# Editing a minibinder against a MerR family transcriptional regulator

Target, a MerR family transcriptional regulator: MKATMTQQSPPRSTRGVYGISVTSELTGIGPQTLRLYERRGLINPSRTGGGTRRYSEEDLYRLSRVSELVEVGVNLTGIRQILELEAANNELRAENGRLRQQLAELETREG

Starting binder: MSERERALREFKRAQLRLYRAGGRKLSEKEKEEFEKVFREVYKRIEPDAKDIEVNVIQSKYGKGLIIRYKTKEGESRGQVIPVRLEDLEDAL

Structure prediction before any mutation:
């Protein structure tokens, strides 16, 4: 496994979606388990024209969270619910940040 | 405090700064600036690591880091680290 990866030295790894092997390495989740998580709706990887799975950065983040929750004993249904609550929480935090920015701008104009 | 302990504290402080950058989408320049800091500090945490790459993730589920590097034996290593306030409160 390691030898094939030592030839690749991209300047930035922010580009593109990840294949299953790299995703498995980064998350510690075996390919068979990644397929299970897809079937259970925990991730939705994209596909190439040839049907090959590609995992996004969002998928990688989600998978790291899944692994943590599995380790503490949450079943997959519960994990899905927790991830949805996390997404909602982050959306509320983003909206709060926008409102605070707007308030600060209003205070600057009126002060 | 050892150099490694100091670097670990700096790493958590950088994670906290990334967390507190707010909910807006980070520009590519902002991501690169954070990634440079994490890469530099991570080298002090893992001095034997080579070819360290850090990518900042901004997901609807939260922010995180992808860290990849080579060991001195040439083995590829990597991980995804969520950046969450509950993991960082002891760095305040």
């Amino acid at each position: 496994m390691k030898a094939t990866m030592t030839q690749q030295s991209p300047p930035r790894s922010t580009r593109g979606v990840y294949g299953i092997s790299v995703t498995s390495e980064l998350t510690g989740i075996g390919p068979q388990t990644l397929r299970l998580y897809e079937r259970r709706g925990l991730i939705n990887p994209s596909r190439t024209g040839g049907g090959t799975r590609r995992y996004s950065e969002e998928d990688l983040y989600r998978l790291s969270r899944v692994s943590e929750l599995v380790e503490v004993g949450v079943n997959l249904t519960g994990i899905r619910q927790i991830l949805e609550l996390e997404a909602a929480n982050n959306e509320l935090r983003a909206e709060n940040g926008r409102l605070r920015q707007q308030l600060a701008e209003l205070e600057t104009r009126e002060g | 405090m050892s150099e490694r302990e100091r670097a670990l504290r700096e790493f958590k402080r950088a994670q906290l700064r990334l967390y507190r950058a707010g909910g807006r989408k980070l520009s590519e320049k902002e991501k690169e600036e954070f990634e440079k800091v994490f890469r530099e500090v991570y080298k002090r945490i893992e001095p034997d690591a080579k070819d360290i790459e850090v990518n900042v993730i901004q997901s609807k589920y939260g922010k995180g880091l992808i860290i990849r590097y080579k060991t001195k034996e040439g083995e590829s290593r990597g991980q995804v680290i969520p950046v969450r306030l509950e993991d960082l409160e002891d760095a305040l």

All structures and binding outcomes here were predicted by computation, and none was measured.

## 1. G74Y

Binder G74, in strand 3, had no steady target contact. What G74Y did to predicted binding, relative to the starting template, was reduce it sharply.

Y74 found no steady partner either, but the pose shifted and contacts were lost at binder Y61, I66 and P82. Glycine may have allowed a backbone shape that tyrosine strained. The edit was dropped.

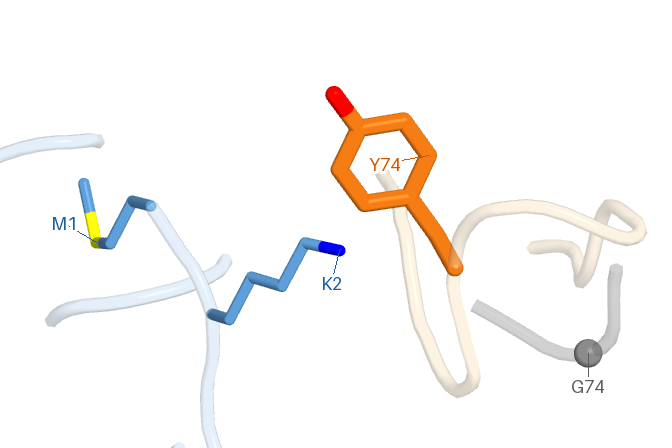
G74Y near target M1 and K2, with the old binder laid onto the new pose (old side chain gray, new orange, target residues blue). Dashes in these pictures mark polar contacts in a single prediction; the text counts only contacts that most of the models share.

## 2. N55S/V80I

Binder N55, in strand 1, lacked a steady partner, while V80, in strand 3, rested against target L60 and S64. This pair of edits tended to leave modelled binding alone, and the template stayed.

S55 grazed target E57, and I80 added target L26, but binder P82 and R84 stopped packing against target R65. Gains and losses may have cancelled.

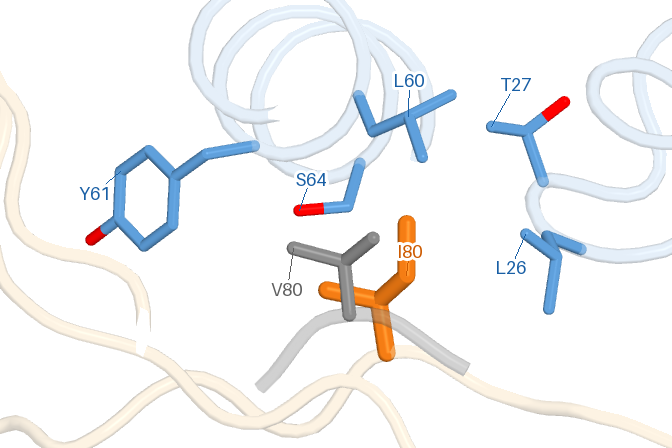
V80I among target L26, L60 and S64.

## 3. I57R

Binder I57, in strand 1, lay against target E57. The I57R variant's predicted grip was far looser than the template's.

No reliable pose emerged. Arginine beside glutamate looks attractive, but this site may have depended on isoleucine's compact, branched shape.

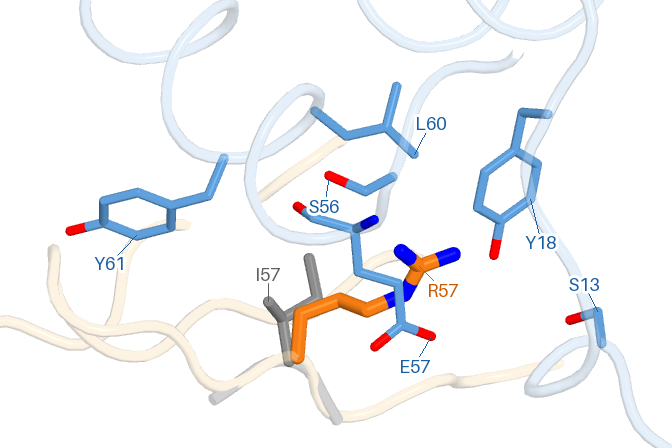
I57R laid onto the template's pose, near target Y18, E57, L60 and Y61.

## 4. Y61V

The binder's loop residue Y61 touched target E58, Y61, R62, L83 and A87, hydrogen-bonded to R62, and made backbone hydrogen bonds with target Y61 and N90. Y61V was predicted to come out far behind the template.

The variant could not be placed with confidence. Valine probably lacked the reach to span those residues, and its side chain offered no hydrogen bond.

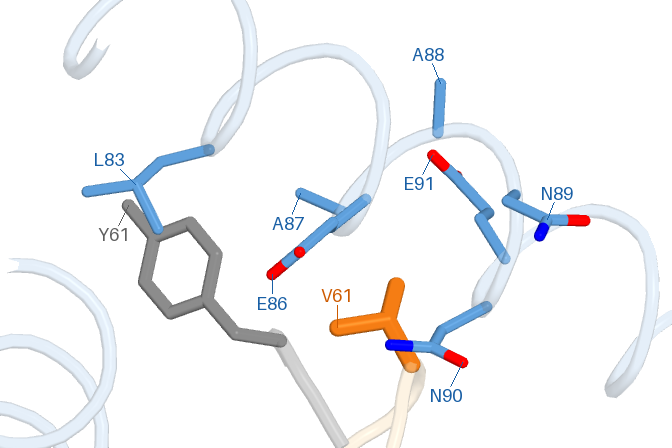
Y61V laid onto the template's pose, near target L83, A87 and N90.

## 5. G62W

Binder G62, in strand 2, only brushed target Y61 and N90. The computed effect of G62W on binding was a large reduction.

Its pose was uncertain. A bulky indole next to binder Y61 may have crowded the interface or distorted the adjoining loop.

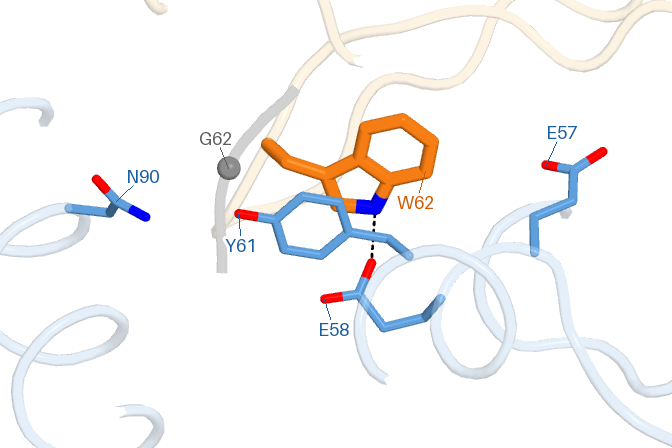
G62W with target E57, E58, Y61 and N90.

## 6. G23A

Binder G23, in a loop, just reached target A94. G23A tended to improve predicted binding, and the variant became the template.

A23 nestled against target R93 and A94. Elsewhere, binder E35 gained a salt bridge to target R15, although binder Y61 lost its backbone hydrogen bonds. The added methyl plausibly supplied nonpolar contact with the target helix while steadying the loop.

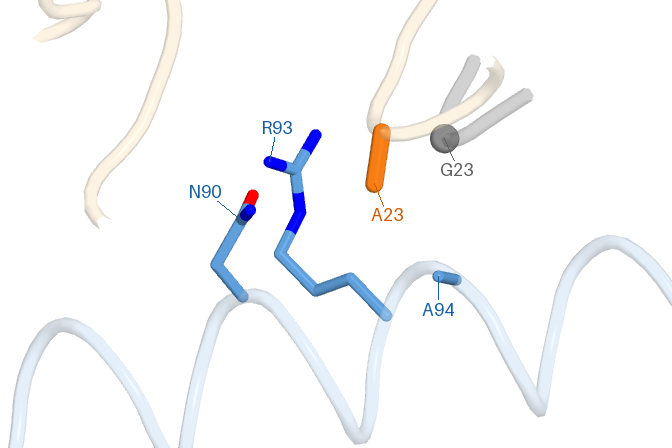
G23A beside target N90, R93 and A94.

## 7. R68V

Binder R68, in strand 2, leaned on target L26. The modelled grip of R68V was much looser than before.

V68 scarcely reached L26, and a new hydrogen bond from binder Y19 to target R93 did not compensate. Arginine's long hydrocarbon stem had probably covered the leucine, a reminder that charged residues also provide nonpolar surface.

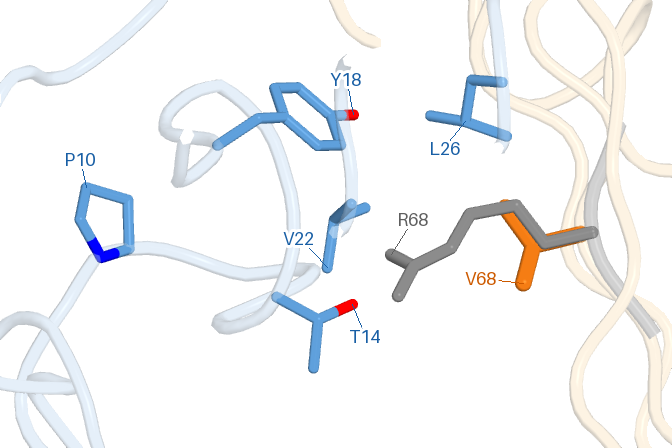
R68V near target Y18, V22 and L26.

## 8. S59M/I67F

Binder S59, in strand 1, sat against target E58 and Y61, and I67, in strand 2, skimmed target L26. In the prediction, S59M/I67F finished far behind the template.

There was no trustworthy pose to inspect. Either larger side chain could have caused crowding, and neither could be blamed alone.

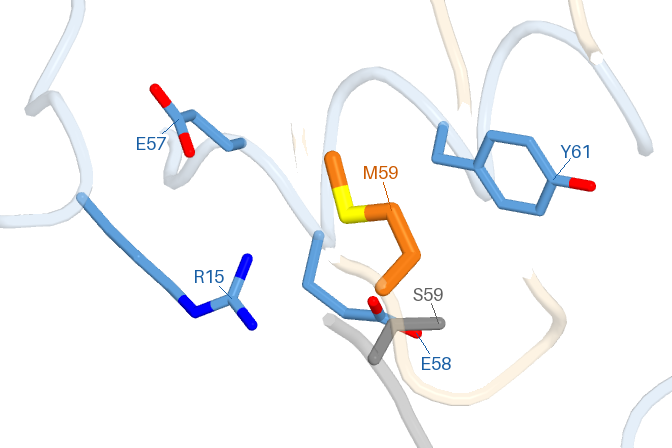
S59M with target E57, E58 and Y61.

## 9. N55E/Q79F

In this template, binder N55 touched target R15 and hydrogen-bonded to target E57, while Q79, in strand 3, grazed target L26. What N55E/Q79F did to expected binding was weaken it greatly.

No dependable pose resulted. Repulsion between binder E55 and target E57 was one possible cause and the bulk of F79 another.

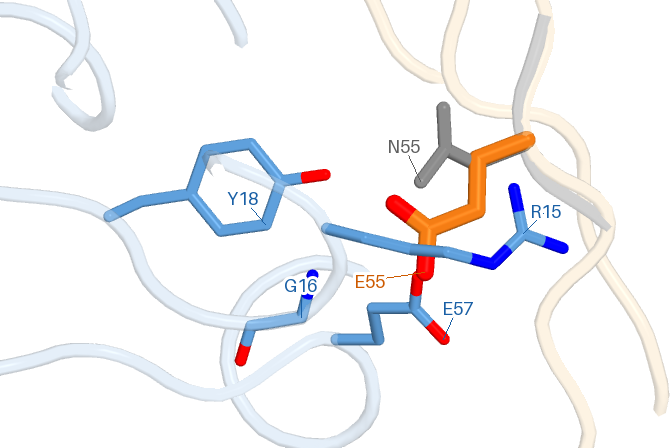
N55E laid onto the template's pose, near target R15 and E57.

## 10. Q79M

Binder Q79, with its faint contact to target L26, was next edited alone. Q79M tended to leave predicted binding unchanged and was not kept.

M79 also only grazed L26, so its greater hydrophobicity apparently bought little. Binder Y19 engaged target R93, while binder R84 lost its salt bridge to target E68.

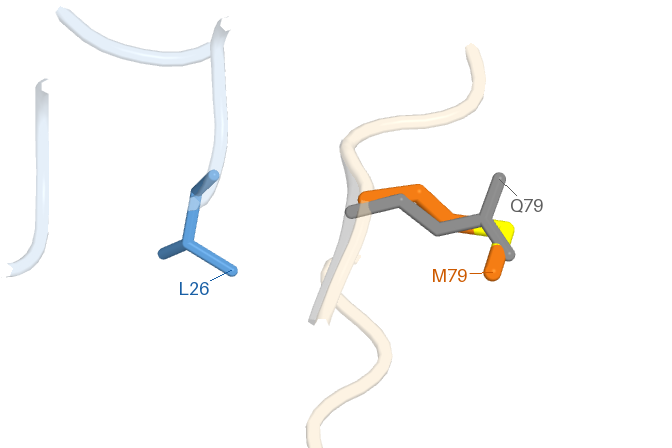
Q79M beside target L26.

## 11. Q79K

Q79K replaced the same glutamine at the edge of target L26. This variant's computed grip was tighter than before, and the template now carried G23A/Q79K.

K79 still hardly touched L26. Binder Y19 settled against target R93, Q58 gained a backbone hydrogen bond to target S13, and K31 approached target R12, while the salt bridges of binder E35 and R84 disappeared. Lysine's own contacts did not explain the gain.

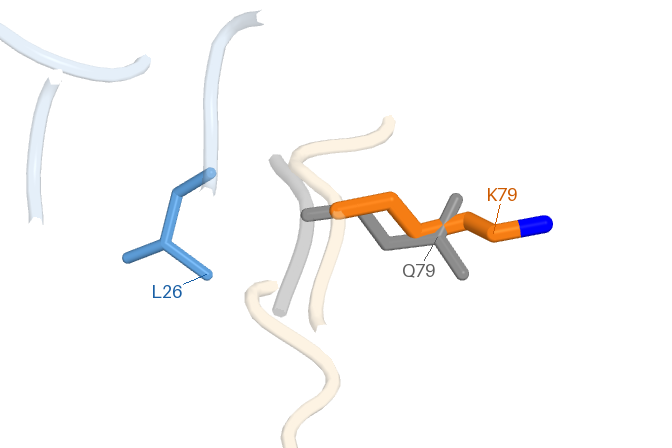
Q79K beside target L26.

## 12. S59T/E86V

Binder S59 now rested on target E58, and binder E86, in helix 3, had no steady target contact. S59T/E86V came out ahead in the prediction, and both edits joined the template.

T59 lay against target Y61, while V86 remained without a partner. Binder Y19 gained a hydrogen bond to target R93, and binder Y61 reached target E86. Threonine's methyl may have suited the aromatic ring, but neither edit was tested alone.

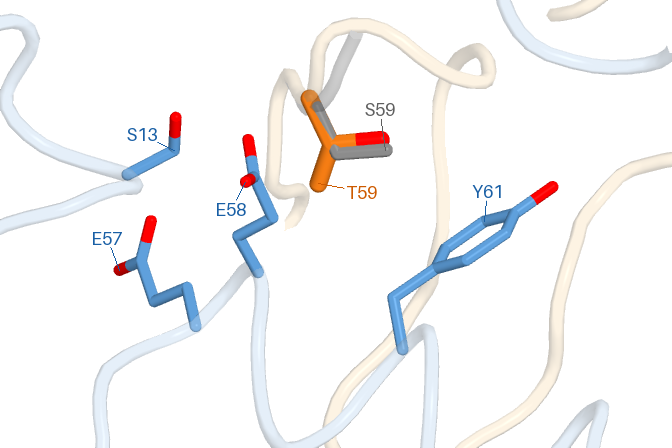
S59T near target S13, E57, E58 and Y61.

## 13. K31W

Binder K31, in helix 2, sat near the like-charged target R12. The effect of K31W on modelled binding was a steep decline.

The pose became unreliable, leaving the cause unclear. Removing an apparent repulsion may have mattered less than putting a large hydrophobic ring on a polar surface.

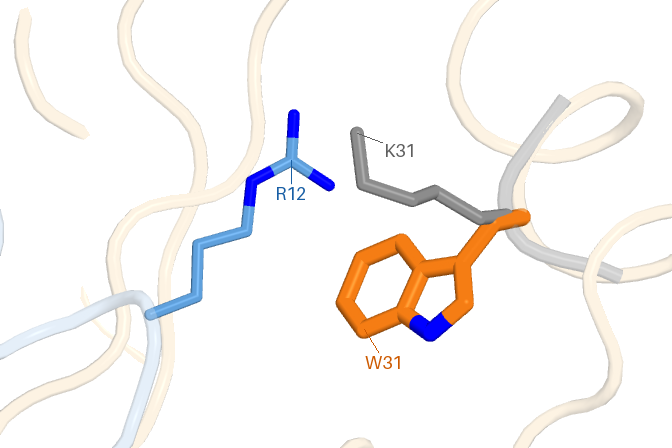
K31W laid onto the template's pose, beside target R12.

## 14. K79W

Binder K79 made only glancing contact with target L26. K79W tended to worsen predicted binding.

W79 engaged L26 no better, and contacts vanished between binder A23, Q58 and I66 and target R93, S13 and L26, respectively. The ring may have disturbed how the binder sat.

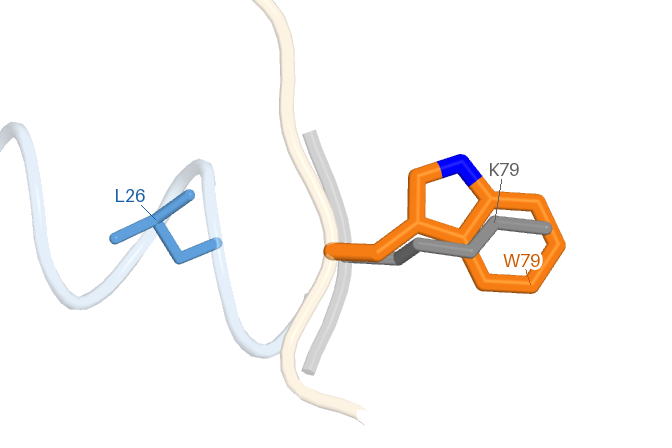
K79W beside target L26.

## 15. A23P

Binder A23 rested against target R93 and A94. The expected grip of A23P was no tighter or looser than before, so alanine stayed.

P23 kept both contacts, suggesting that either small nonpolar side chain could serve.

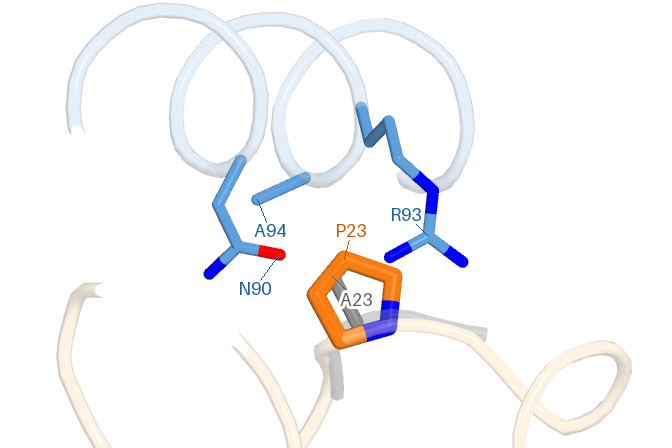
A23P beside target N90, R93 and A94.

## 16. I57L

Binder I57 still lay against target E57. I57L was predicted to fall behind the template and was not kept.

L57 retained that contact, but binder A23 parted from target R93, Q58 lost its bond to target S13, and R84 lost a salt bridge to target E86. Together with I57R, this suggested a need for isoleucine's shape, whose beta-branching also suits strands.

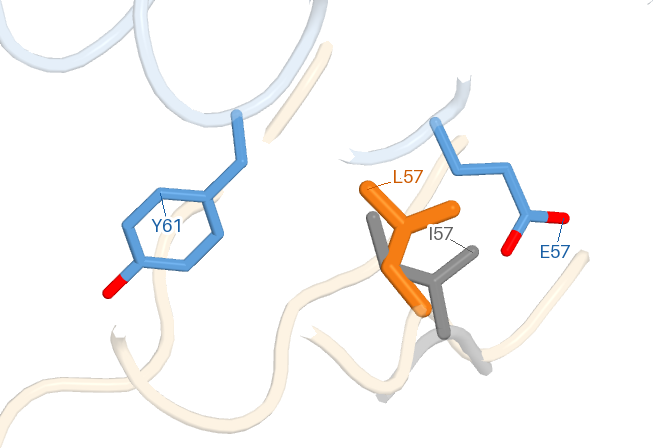
I57L near target E57 and Y61.

## What the predictions favored

The best design, G23A/S59T/Q79K/E86V, was predicted to bind far better than the start, with a confidently modelled interface.

Final binder: MSERERALREFKRAQLRLYRAGARKLSEKEKEEFEKVFREVYKRIEPDAKDIEVNVIQTKYGKGLIIRYKTKEGESRGKVIPVRLVDLEDAL

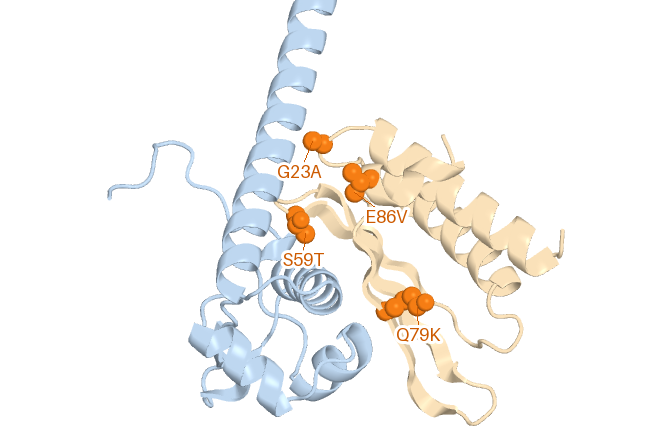
The final complex, with the target pale blue, the binder pale orange and the edited side chains as orange spheres.

The predictions favored tyrosine at binder position 61, spanning target E58, Y61, R62, L83, E86 and A87, with glycine next to it at 62. Along strand 1, the preferred design had N55 and I57 meeting target E57, and a small threonine at 59, introduced together with V86, against target Y61. Binder I66, V80 and the long side chain of R68 covered target L26, while P82 lay against target Y61, S64 and R65. At target R93 and A94, alanine or proline suited binder position 23, with Y19 also holding R93. Lysine did best at 79, apparently indirectly.

The predictions disfavored shortening binder Y61 or R68, exchanging I57 for arginine or even leucine, and placing large aromatics at binder positions 31, 62, 74 or 79.